# Designing a minibinder against a DUF5678 protein

The target was a DUF5678 domain-containing protein from a Gemmatimonadota bacterium. Its binding site combined helices, strands and a C-terminal tail, with charged residues scattered among hydrophobic ones.

Target sequence: MDKDYVKEVIEGLGGAKVLMDEMDEYHEIVARMRKERPSLVERHPDKWVAMGQKGVLAIGDSMDEVLREVESQGLHGTDVVMDFLDTDPPLLIL

Starting binder, 63 residues: MEEEKEFLKGFKFVLMKFLRMIVLRMKEAKRKGKPEEYEEFQSQARSLIKNIINISKALKELD

Modelled complex:
């Protein structure tokens, strides 16, 4: 990947310092998802979920359905924490 | 430099978010029985992991 392209991408996202603040916010959402996931699995087994700062943003039967709902709320899919609500361990990389 | 660390941390964060999305797409492909999609996403995930590891090493050297 070209160095200049990477720099342009980062600047288009608001710069490295803005991304550091977004990282803290994202990790707060990850923590919330980890805490709430057991309850969500019980109530909505085998559904896709998106979590934001204010809580659950969407639940649906497919990843694309949930992504479209997130986007309709003015958010990007990478600004939320998504997961599939099964009995496997949660995917909380970060 | 502190700017270099912030740049690398920001880039790593972006790549980590993309990796998470790719792994979720792998999970959906596997659940729906689409092995060609799974393998394509898996290849993308391997490339992202390689880049993330390299950035992590660079950050460790700056500490």
């Amino acid at each position: 990947m070209d160095k200049d392209y990477v720099k342009e991408v980062i600047e288009g996202l608001g710069g490295a310092k803005v991304l550091m603040d977004e990282m803290d916010e994202y990790h707060e959402i990850v923590a919330r998802m980890r805490k709430e996931r057991p309850s969500l699995v019980e109530r909505h087994p085998d559904k896709w979920v998106a979590m934001g700062q204010k809580g659950v943003l969407a639940i649906g039967d497919s990843m694309d359905e949930v992504l479209r709902e997130v986007e309709s709320q003015g958010l990007h899919g990478t600004d939320v924490v998504m997961d599939f609500l099964d009995t496997d361990p949660p995917l909380l990389i970060l | 430099m502190e700017e270099e660390k912030e740049f690398l941390k920001g880039f790593k964060f972006v790549l980590m978010k993309f990796l998470r999305m790719i792994v979720l797409r792998m999970k959906e492909a596997k659940r729906k029985g689409k092995p060609e999609e799974y393998e394509e996403f898996q290849s993308q995930a391997r490339s992202l992991i390689k880049n993330i590891i390299n950035i992590s090493k660079a950050l460790k050297e700056l500490d």

The binder's first helix initially ran from the target's N-terminal helices to its W48, M63 and F84. All structures and outcomes here came from computation rather than experiment. Each mutant carried replacements in the binder and was compared with the template, the best design up to that point.

## K9M

K9M was predicted to be neutral and was not kept. Methionine lay against target M20 just as lysine had, so lysine's hydrocarbon stem may already have sufficed.

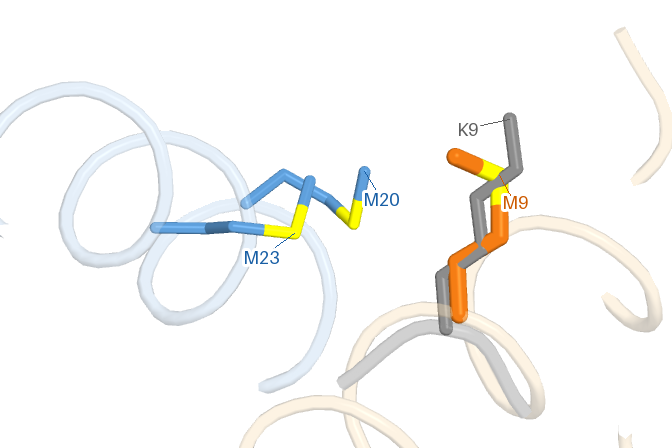
K9M near target M20 and M23, with the old side chain gray, the new one orange and target residues blue. Only one of the repeated predictions is pictured each time, with dashes for its possible hydrogen bonds; the description keeps to bonds found in a majority of the models.

## F7N, G10L and K12R

Together, F7N, G10L and K12R were predicted to be strongly beneficial, and this mutant became the template. Where glycine had only grazed the target, leucine nestled against its A16, L19 and M20. Binder N7 retained phenylalanine's contact with target I10 but not K7, while position 12 stayed unengaged. Covering the hydrophobic patch plausibly drove the gain, although G10L was never tested alone.

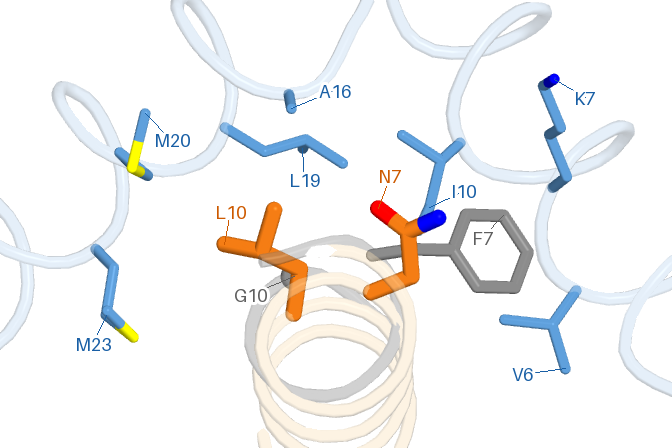
F7N and G10L beside target K7, I10, A16, L19 and M20.

## F13I

The prediction for F13I was deleterious. Phenylalanine had spanned target E22, M23 and Y26, whereas isoleucine reached only M23. A broad ring apparently covered this helix face better than a short, branched side chain.

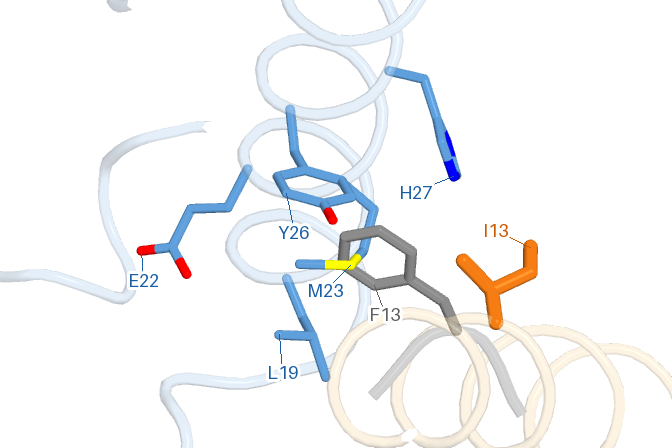
F13I facing target E22, M23 and Y26.

## E6L

E6L, predicted to be beneficial, entered the template. Both side chains touched target M20, but leucine probably offered that nonpolar residue a better partner than charged glutamate had.

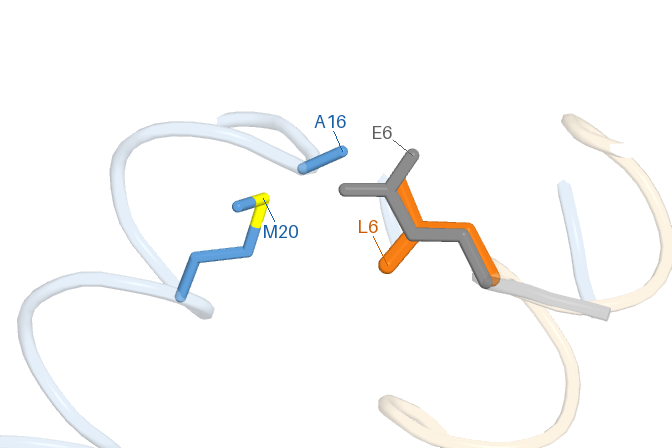
E6L next to target A16 and M20.

## N7S, L10N and F13V

Combining N7S, L10N and F13V was predicted to be strongly deleterious. The mutant could not be placed reliably on the target, leaving its contacts unknown. The template residues had covered target I10 and the stretch from A16 to Y26, so a loss of hydrophobic surface was a likely cause.

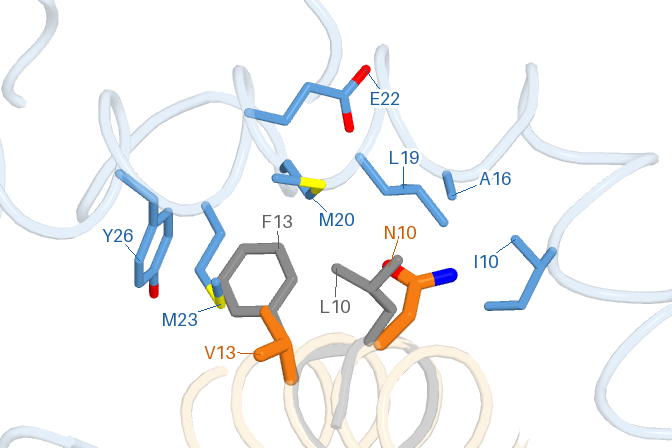
L10N and F13V superimposed on the template's pose, near target L19, M20, M23 and Y26.

## F11L and K17R

The pair F11L and K17R was predicted to be beneficial and was carried forward. Leucine kept only V6 of phenylalanine's target partners M1, V6 and V9. Arginine stayed against target Y26 and traded lysine's hydrogen bond to the T78 backbone for packing on T78 and a salt bridge with E22. That charge pairing may have helped, but the replacements were not separated.

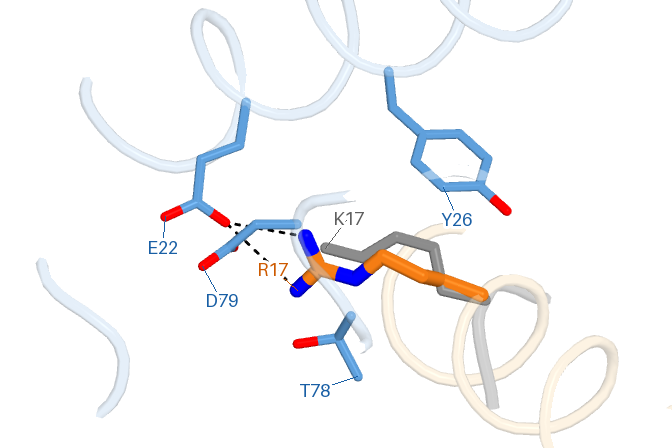
K17R among target E22, Y26, T78 and D79.

## K5R, L24N and K32Q

A neutral prediction for K5R, L24N and K32Q left the template unchanged. Positions 5 and 32 had no lasting target contacts before or after. Like leucine, N24 touched target W48 and M63, and it exchanged packing on M82 for a backbone hydrogen bond. Binder R20 lost its own bond to that backbone and K27 its salt bridge to target D86, perhaps cancelling any gain.

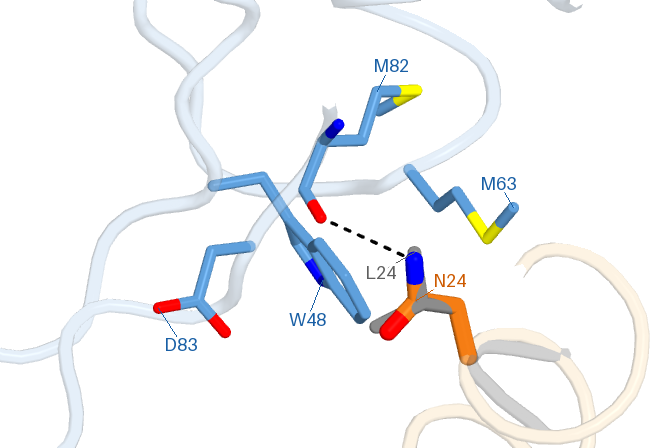
L24N with target W48, M63 and M82.

## F13Y and L24Y

F13Y with L24Y was predicted to be highly deleterious. The tyrosines kept most earlier packing and added hydrogen bonds to the backbones of target E22 and M82, respectively. However, binder R17 lost its salt bridge to target E22, and binder K27 left target F84. The larger side chains may have disturbed their neighbours more than the new bonds could repay.

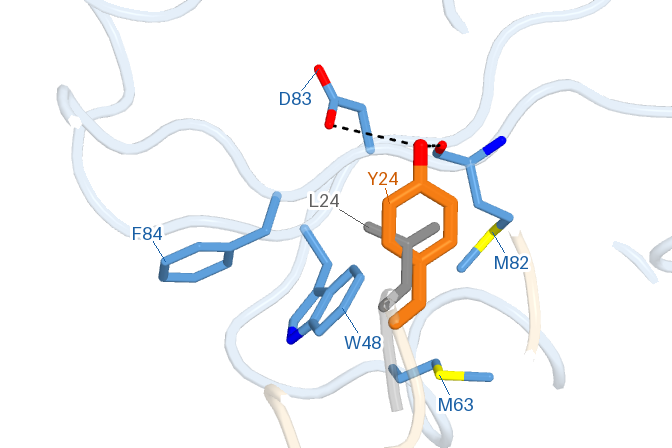
L24Y amid target W48, M63, M82, D83 and F84.

## L10V and K27E

For L10V plus K27E, the predicted effect was strongly deleterious. Valine touched target I10 and L19, giving up leucine's reach to A16, M20 and M23. Glutamate lost lysine's packing on target W48 and F84 and its salt bridge with D86. Either the shortening or the charge reversal could have been costly.

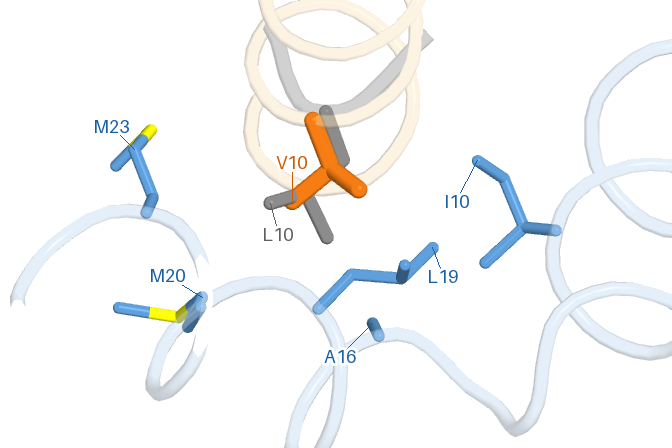
L10V beside target I10, A16, L19, M20 and M23.

## L8V, R20F and M21Y

The mutant bearing L8V, R20F and M21Y was predicted to be severely deleterious. Valine largely withdrew from target M1 and V6, and position 21 shifted from target L67 to M63. Phenylalanine, whose side chain has no hydrogen-bond donor, lost arginine's bond to the target M82 backbone. The individual costs remained unresolved.

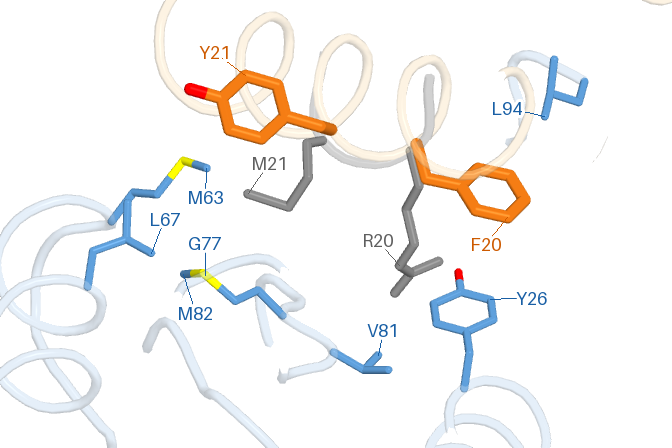
R20F and M21Y near target Y26, M63, L67 and M82.

## R20H

R20H was predicted to be beneficial and joined the template. Histidine preserved the hydrogen bond to the target M82 backbone, while binder M26 gained contact with target L94, and binder K27 and K30 with target P90. A more compact donor may have let the target's tail settle closer.

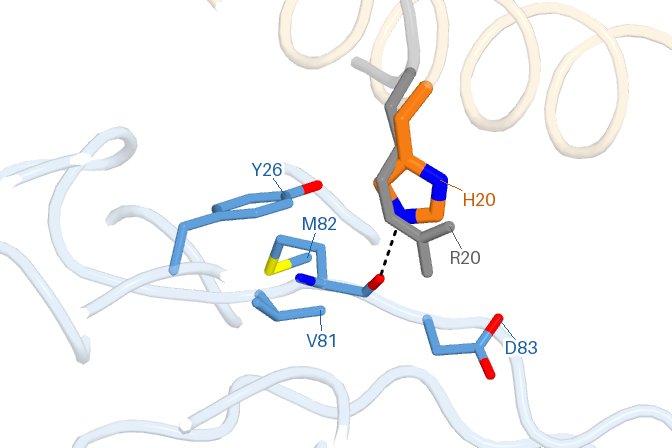
R20H alongside target V81, M82 and D83.

## Y38M

On the binder's second helix, Y38M was predicted to be deleterious. Tyrosine had hydrogen-bonded to the backbone of target I93, while methionine found no stable partner. This suggested that the second helix helped hold the tail.

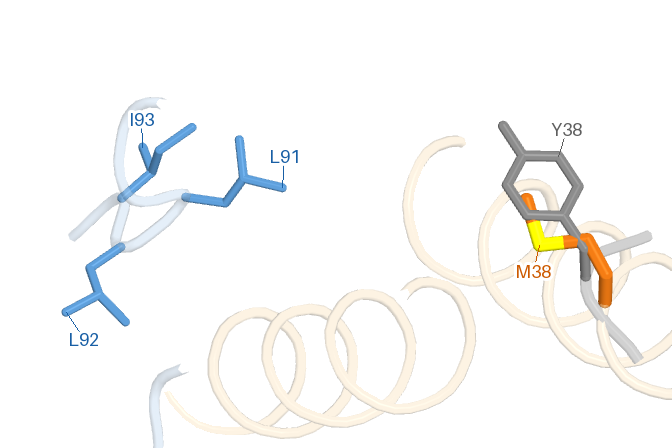
Y38M by target L91, L92 and I93.

## R25W

A strongly deleterious effect was predicted for R25W. Tryptophan still touched target M63 but could not reproduce arginine's salt bridge with D64. Binder E28 also lost its hydrogen bond to the target M63 backbone, and some tail contacts disappeared. Nonpolar bulk seemed a poor substitute for positive charge here.

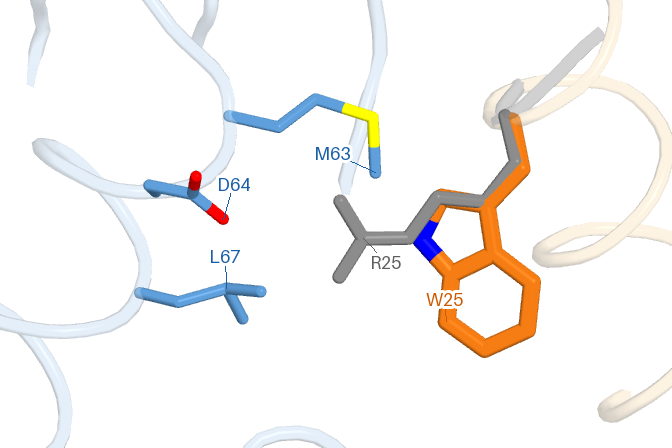
R25W opposite target M63, D64 and L67.

## N7M and R17Y

N7M and R17Y were jointly predicted to be highly deleterious. Methionine only brushed target I10, on which asparagine had rested. Tyrosine preserved arginine's packing on target Y26 and T78 but forfeited the E22 salt bridge. This again hinted at the value of that charge pair, without isolating it.

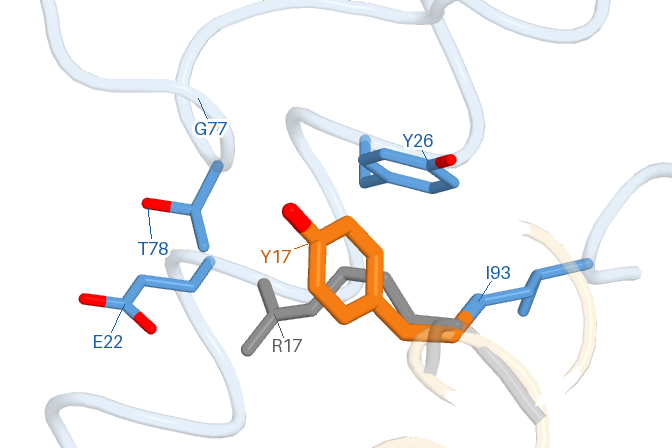
R17Y with target E22, Y26 and T78.

## E28D

E28D was predicted to be neutral, so glutamate stayed. The shorter aspartate still reached target W48 but lost both packing and hydrogen bonding to M63, and binder R25 parted from target D64. The contacts did not explain this tolerance, which cautioned against blaming the R25W result on its salt bridge alone.

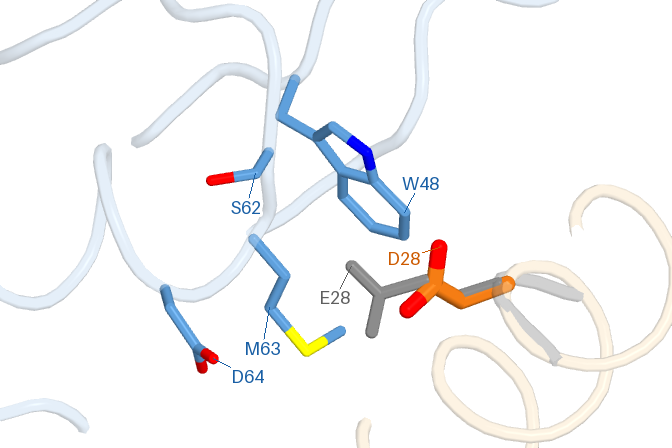
E28D near target W48, M63 and D64.

## M26R

Predicted to be neutral, M26R was not adopted. Arginine gave up methionine's contact with target L94, and binder K27 and K30 left target P90. Binder F13 and M16 picked up contacts with the tail, possibly compensating.

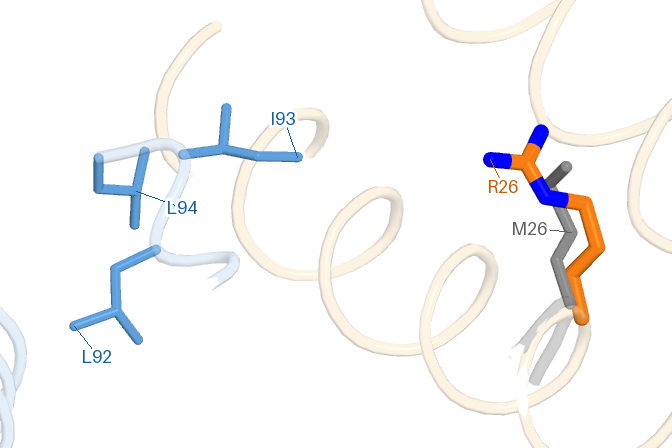
M26R beside target L92, I93 and L94.

## The final design

The best design overall was the template established by R20H. It carried E6L, F7N, G10L, F11L, K12R, K17R and R20H, a combination predicted to be strongly beneficial relative to the start.

Final sequence: MEEEKLNLKLLRFVLMRFLHMIVLRMKEAKRKGKPEEYEEFQSQARSLIKNIINISKALKELD

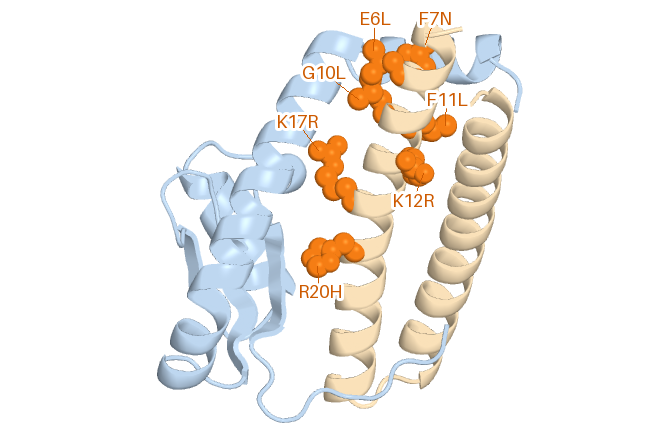
The final complex, with the target pale blue, the binder pale orange and side chains that differ from the start as orange spheres.

## What this target wants from a binder

The predictions favored a long helix that matched each part of the site in turn. Against the target's A16-to-Y26 stretch, they preferred leucine at binder positions 6 and 10, phenylalanine at 13, and arginine at 17 to pair with target E22. Further along, they favored a compact hydrogen-bond donor, histidine, at 20 for the target M82 backbone. Leucine at 24 lay against target W48 and M63, though asparagine was tolerated. Positive side chains at 25 and 27 complemented target D64 and D86, and tyrosine at 38 held the tail.

The predictions argued against losing the ring at 13, the arginine at 25 or the tyrosine at 38. Less certainly, because the replacements came in groups, they disfavored small or polar residues at 10, negative charge at 27, and phenylalanine at 20 or tyrosine at 13, 17, 21 or 24.